Target, a PTS EIIA type-2 domain-containing protein: MDYKEMFDPKLIDLEVEAASEEEAFEVVAAKLKEAGMVNDGYFDGITQREQRFPTGLITQHLNIGLPHSDPEFVEKPFVFVCRLKNQVGCRQMGDSQEMQVKDLFFLGISDGKNQVGLLQAFMNLFMDESFVQAYREAEEANAVYQLFVENI

Starting design, a 90-residue minibinder: MEEEEEEEEEEEFTLFDITLLIFQVLMRMEREAKDEKEKKEFKRLIKEFKEMLENEDAEEAIEDFFKKLKKKGFDNILDYLEKLIEKMEQ

Modelled complex:
């Protein structure tokens, strides 16, 4: 269905080097721009949005971030899977408490009303211990891609 | 007054964000539950919210879930969620 089409091996980078959340955003935004997924305003848009509305989540199995911009910056719907080489600081959604994260899933949402189904699907995956273990063990973009499209 | 149609849109805390926040708060409550009875209650609430999202549009599901929280006596959680949403929408 529509969510599987949001994934692409070219939109998966499992070896991102960044010293901070903002640096990770800069690296990923450049890749998304080169792939034609976002416009020139995306980096500023996602950075400002994350500062105002942090997306850090602490789950039973994995700390993650779900940075997403306003729709005006998104040219095509996408999920960019970013695994950092080292943990960076971010803030937990809601109360902005500091947390550490290594896995960021950048969500390209073109219509917020129609994307809640994607969120529900994502939450189902990250609440599933078997899925998270397989995700952590996958070291190749194609393996991560297959894992998402087979289970989303 | 005549320029209101040209004002730039500001960042908004959307239904997507509210849905995500509800999951975050419920998962935190489950993780911090004082005993297994309370942990099971939060697991059930998470399951119920997911089912509402599957069967209704997001706005209706959120409204119905908040009514369920109040009916089941989770007023403290409901109040906390409403305060967080209000803060984000300022």
């Amino acid at each position: 269905m529509d969510y599987k089409e949001m994934f692409d091996p070219k939109l998966i980078d499992l070896e991102v080097e960044a010293a901070s959340e903002e640096e990770a955003f800069e690296v990923v935004a450049a890749k998304l721009k080169e792939a034609g997924m976002v416009n020139d305003g995306y980096f500023d848009g996602i950075t400002q949005r994350e500062q105002r509305f942090p997306t850090g989540l602490i789950t039973q199995h994995l700390n993650i971030g779900l940075p997403h911009s306003d729709p005006e910056f998104v040219e095509k719907p996408f999920v960019f899977v970013c695994r950092l080489k080292n943990q960076v600081g971010c803030r937990q959604m809601g109360d902005s408490q500091e947390m550490q994260v290594k896995d960021l899933f950048f969500l390209g949402i073109s219509d917020g009303k129609n994307q809640v189904g994607l969120l529900q699907a994502f939450m189902n995956l990250f609440m599933d211990e078997s899925f998270v273990q397989a995700y952590r063990e996958a070291e190749e973009a194609n393996a991560v891609y297959q894992l998402f499209v087979e289970n989303i | 007054m005549e320029e209101e149609e040209e004002e730039e849109e500001e960042e908004e805390f959307t239904l997507f964000d509210i849905t995500l926040l509800i999951f975050q708060v419920l998962m935190r409550m489950e993780r911090e539950a004082k005993d297994e009875k309370e942990k099971k209650e939060f697991k059930r609430l998470i399951k119920e919210f997911k089912e509402m999202l599957e069967n209704e549009d997001a706005e209706e599901a959120i409204e119905d879930f908040f009514k369920k929280l109040k009916k089941k006596g989770f007023d403290n959680i409901l109040d906390y969620l409403e305060k967080l949403i209000e803060k984000m929408e300022q």

The site on the target combined a hydrophobic surface, including Phe53, Leu57, Met93, Leu119, Met123 and Met127, with polar residues such as Arg49, Arg52, His68 and Gln120. The binder laid its first helix across this surface. Its acidic N-terminal loop ran past the two arginines, and its second helix met the target around Gln120 and Met127. All structures described here were computed, and the binding outcomes are predictions drawn from them, not measurements.

## Variant 1: M27F+D57E+A58P+K87R

Against the target, M27F+D57E+A58P+K87R made for a better predicted binder than the starting design. Binder Phe27 kept methionine's contacts with target Thr59, Met123 and Met127 and added Leu57 and Gln60, suggesting that the ring covered this patch more fully. Binder Arg87 gained a hydrogen bond to the backbone of target Gly94. Proline, like alanine, rested against target Val116, and binder position 57 remained unengaged. No single mutation could be credited, and all four passed into the current lead.

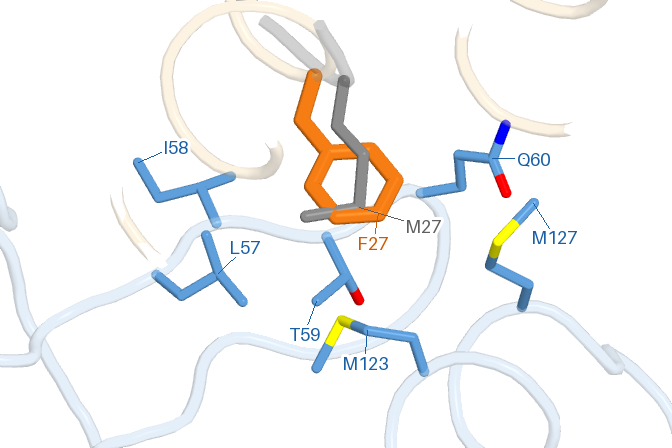
M27F among target Leu57, Thr59, Gln60, Met123 and Met127, with the old side chain gray, the new one orange and target residues blue. Here and below, any dashes link polar atoms that lie close in one sampled model; some don't hold up in repeat predictions, and the text doesn't count them.

## Variant 2: T14I+D17Q+L20D+I46L

The binder with T14I+D17Q+L20D+I46L was predicted to fall far short of the current lead. It could not be placed reliably on the target, so its contacts were unknown. In the lead, binder Leu20 lay against target Thr55, Leu57, Met93 and Leu119, and binder Asp17 formed a salt bridge with target Arg49. Burying a carboxylate and removing that charge pair were both plausible costs, although neither was isolated.

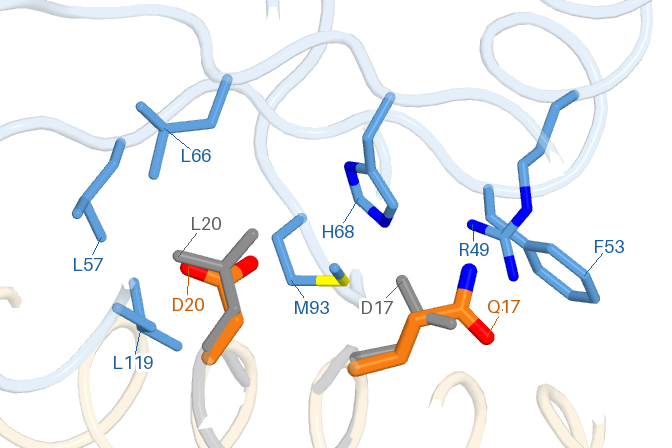
L20D and D17Q, laid onto the earlier design's pose, near target Arg49, Leu57, His68, Met93 and Leu119.

## Variant 3: E11P

Consider E11P, which left predicted binding about the same. Glutamate in the binder's loop had held target Arg52 through a salt bridge and a backbone hydrogen bond. Proline lost both but lay against target Arg49, Arg52 and Phe53, which perhaps compensated. The lead was unchanged.

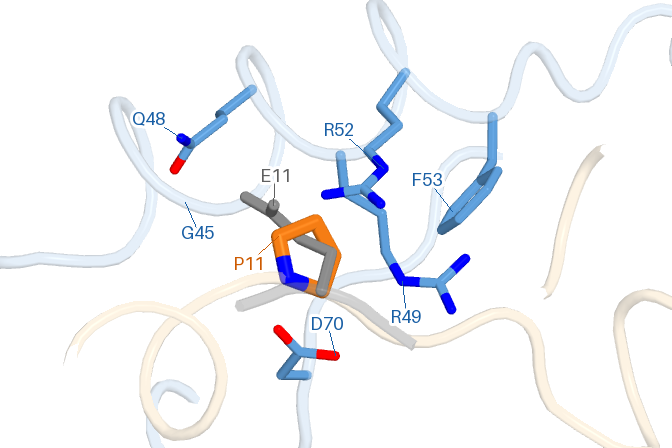
E11P beside target Arg49, Arg52 and Phe53.

## Variant 4: D17E

With D17E, the modelled binder appeared to hold the target less tightly. Glutamate preserved the salt bridge to target Arg49 and the hydrogen bond to target His68, but binder Glu10 and Glu11 each lost a bond to target Arg52. The extra methylene on the first helix may have disturbed the neighbouring loop in this lead.

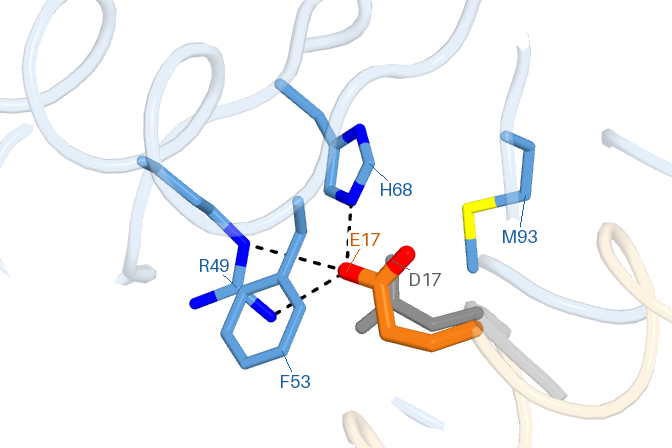
D17E with target Arg49, Phe53, His68 and Met93.

## Variant 5: F16S

F16S made for a far worse predicted binder. On the binder's first helix, Phe16 had nestled among target His68, Leu107, Gln115 and Leu119. Serine hydrogen-bonded to target Gln115 and touched Val116, and the binder shifted position. A small polar group apparently could not replace the ring as a hydrophobic anchor.

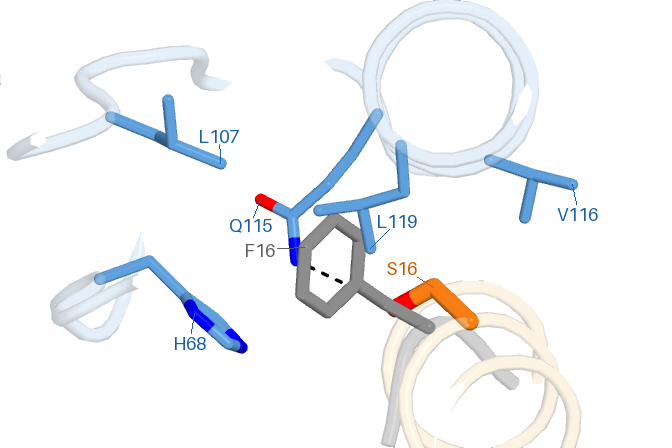
F16S among target His68, Leu107, Gln115, Val116 and Leu119.

## Variant 6: E54G

The binder with E54G was predicted to outbind the current lead. Glutamate on the second helix had hydrogen-bonded to target Gln120 and Asn124, whereas glycine only grazed Gln120. Binder Lys50, however, gained a backbone hydrogen bond to target Gln120 and packing against Gln120 and Met123. Removing the side chain probably let the helix settle closer. This variant became the current lead.

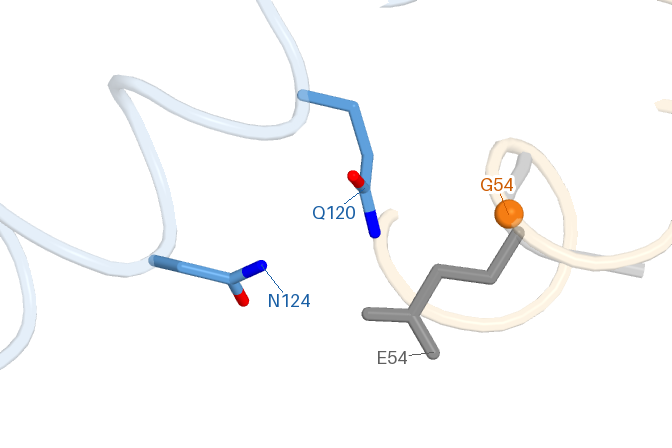
E54G opposite target Gln120 and Asn124.

## Variant 7: L21A+F27Q+I46Y+E59L

Consider L21A+F27Q+I46Y+E59L, which greatly worsened predicted binding. Of the broad patch covered by binder Phe27, glutamine reached only target Met127. Binder Tyr46 met target Met123 instead of Met127, binder Ala21 still touched target Met93, and binder position 59 stayed unengaged. Losing the ring was a likely cause, but the other mutations could have contributed.

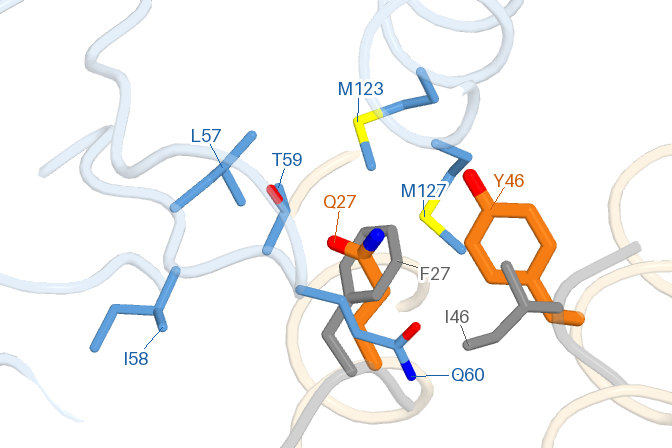
F27Q and I46Y near target Leu57, Thr59, Gln60, Met123 and Met127.

## Variant 8: Y80D

With Y80D, the binder was predicted to bind about as tightly as the lead. Tyr80, on its fourth helix, had only brushed target Asp95, and aspartate found no lasting partner. There was apparently little to lose, and the lead stood.

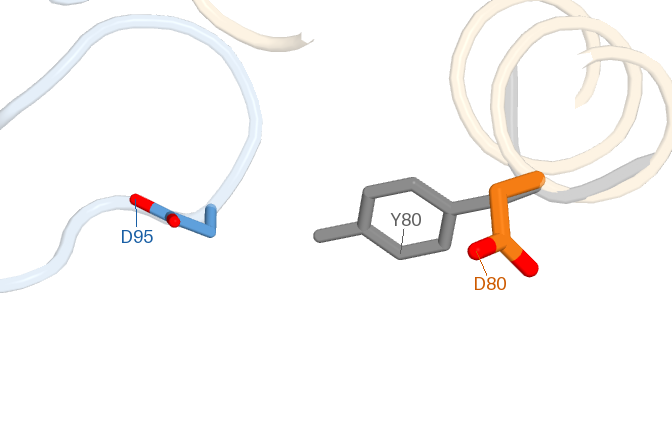
Y80D near target Asp95.

## Variant 9: D17E

D17E, now in the lead carrying Gly54, made for an essentially unchanged predicted binder. Glutamate again bonded to target Arg49 and His68, and it added packing against target Phe53 and Met93, while the binder's loop lost backbone hydrogen bonds. Gains and losses may have balanced this time, suggesting that the cost of the longer acid depended on its background. Aspartate was retained.

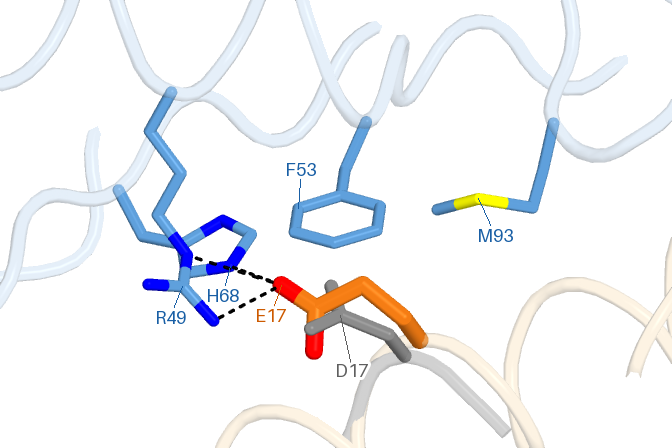
D17E amid target Arg49, Phe53, His68 and Met93.

## Variant 10: D17H

The binder with D17H underperformed the current lead by a wide predicted margin. Histidine hydrogen-bonded to target Arg49 and His68, but the salt bridge disappeared, as did bonds from the binder's loop to target Arg49 and Arg52. Since glutamate had been tolerated in this lead, negative charge seemed to matter more than hydrogen bonding alone.

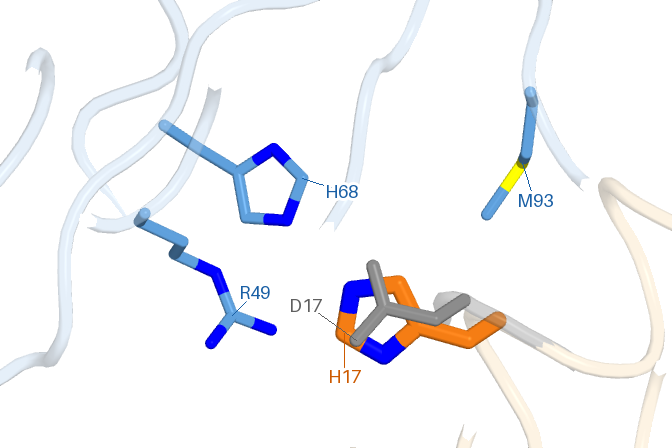
D17H with target Arg49, His68 and Met93.

## Variant 11: Y80F

Consider Y80F, which had little effect on computed binding and was not kept. Like aspartate before it, phenylalanine made no persistent contact with the target, consistent with a peripheral role for binder position 80.

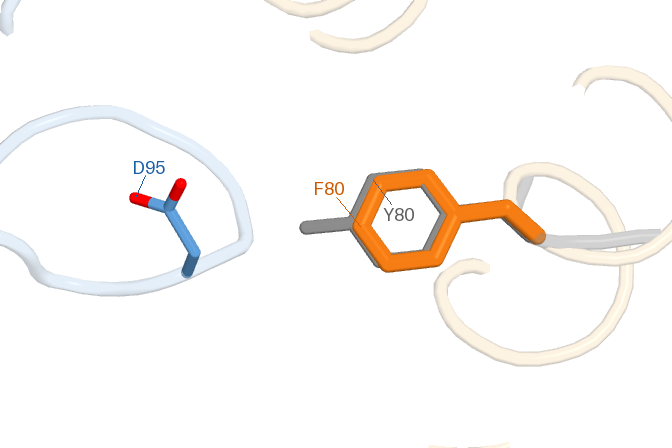
Y80F near target Asp95.

## Variant 12: F13Q

With F13Q, the binder appeared to bind less tightly in the prediction. Its loop residue Phe13 had rested on target Phe53 and Met93. Glutamine instead touched target Arg49 and hydrogen-bonded to target Gln115, and neighbouring loop residues lost their bonds to the target's arginines. A nonpolar side chain here probably helped seat the loop.

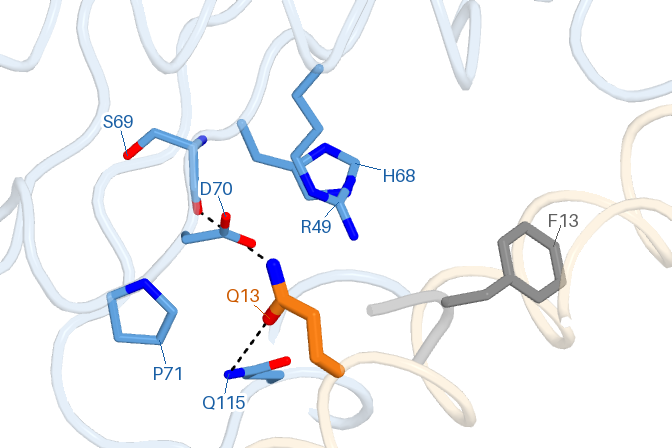
F13Q, with the old binder laid onto the new pose, near target Arg49, His68 and Gln115.

## Variant 13: E11P+D17E+G54K+Y80E

Against the target, E11P+D17E+G54K+Y80E made for a much poorer predicted binder. Binder Glu17 kept the bonds to target Arg49 and His68, but binder Pro11 and Glu80 were unengaged, and binder Phe13 left target Phe53 and Met93. Lysine, like glycine, only skimmed target Gln120. Restored bulk at binder position 54 may have hurt, or E11P and D17E, each tolerated alone in one lead, may together have unseated the loop.

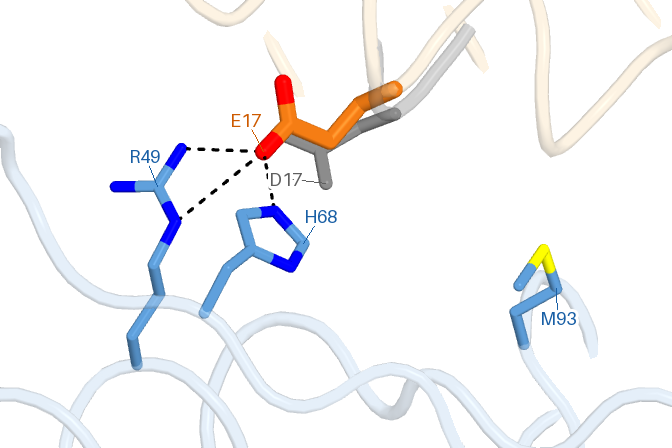
D17E beside target Arg49, His68 and Met93.

## Variant 14: F16L

The binder with F16L was predicted to trail the current lead. Leucine retained contact with target His68, Gln115 and Leu119 but no longer reached Leu107. Together with the larger loss from serine, this suggested that the pocket rewarded size as well as hydrophobicity.

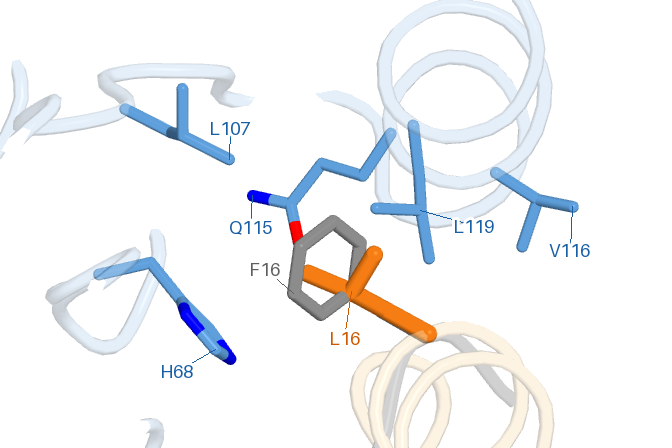
F16L among target His68, Leu107, Gln115 and Leu119.

## Variant 15: E10D

Consider E10D, which left modelled binding much as it was. In this lead, binder Glu10 made only glancing contact with target Arg52 and Asp70. The shorter aspartate had no stable partner, evidently a small sacrifice, and the lead stayed the same.

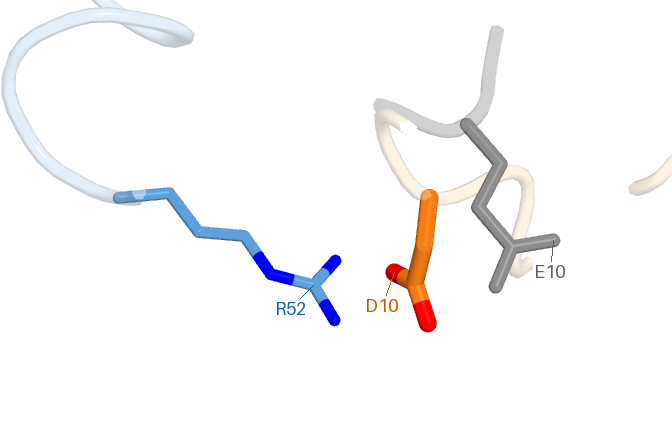
E10D near target Arg52.

## Variant 16: K50I

With K50I, the binder was predicted to hold the target more tightly. Isoleucine on the second helix kept the backbone hydrogen bond to target Gln120 and the packing against Gln120, Met123 and Asn124. It gave up lysine's hydrogen bond to target Asn124 and its contact with Met127, which binder Lys47 picked up. Elsewhere, binder Phe16 reached target Leu66, while polar bonds to target Arg52, His68 and Gln92 lapsed. A compact, uncharged side chain may have suited the methionine-lined surface, though the contacts alone did not explain the gain. This variant became the current lead.

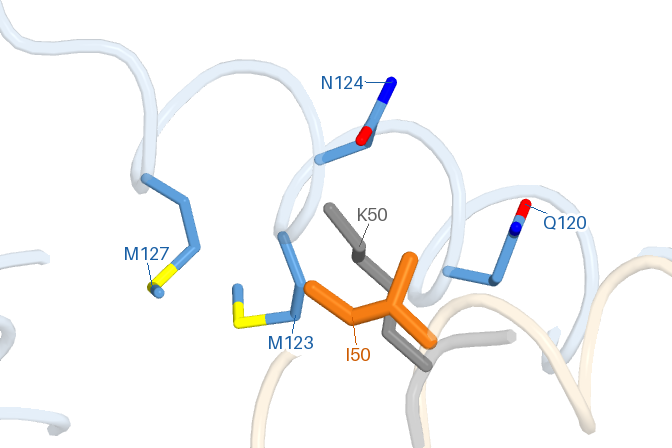
K50I against target Gln120, Met123, Asn124 and Met127.

## Variant 17: F13M

F13M made for a predicted binder on a par with the current lead and was not adopted. Methionine kept the contact with target Phe53 but lost that with Met93. Given the earlier cost of glutamine, this loop position seemed to need hydrophobicity more than aromaticity.

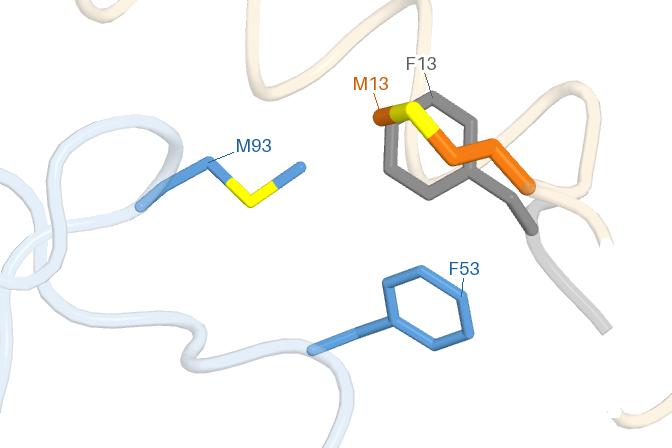
F13M beside target Phe53 and Met93.

## The resulting design

Variant 16 was the best overall, carrying M27F+K50I+E54G+D57E+A58P+K87R. It was predicted to bind far better than the starting design, and its interface was modelled with confidence.

Final sequence: MEEEEEEEEEEEFTLFDITLLIFQVLFRMEREAKDEKEKKEFKRLIKEFIEMLGNEEPEEAIEDFFKKLKKKGFDNILDYLEKLIERMEQ

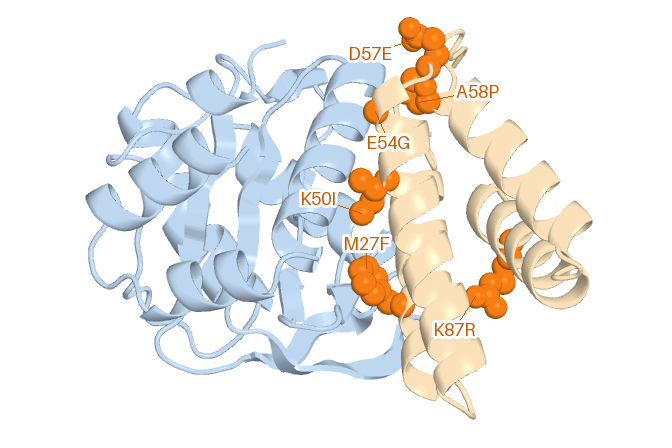
The whole final complex, with the target pale blue, the binder pale orange and side chains that differ from the start as orange spheres.

The predictions favored a binder whose first helix supplied a hydrophobic face: Phe16 reaching target Leu107, Leu20 against target Leu57 and Met93, and Phe27 spanning target Leu57 and Met127. Evidence for binder positions 20 and 27 came only from combined mutations. Beside this face, they favored a nonpolar residue at binder position 13 for target Phe53, and an acid at position 17, most dependably aspartate, for target Arg49. On the binder's second helix, Ile50 and Gly54 were preferred to long charged residues, even at the price of hydrogen bonds.

Binder positions 10, 11 and 80 tolerated the single mutations tried. The changes to avoid, by these predictions, were shrinking binder Phe16, removing the charge of Asp17, and placing polar side chains against the target's hydrophobic surface.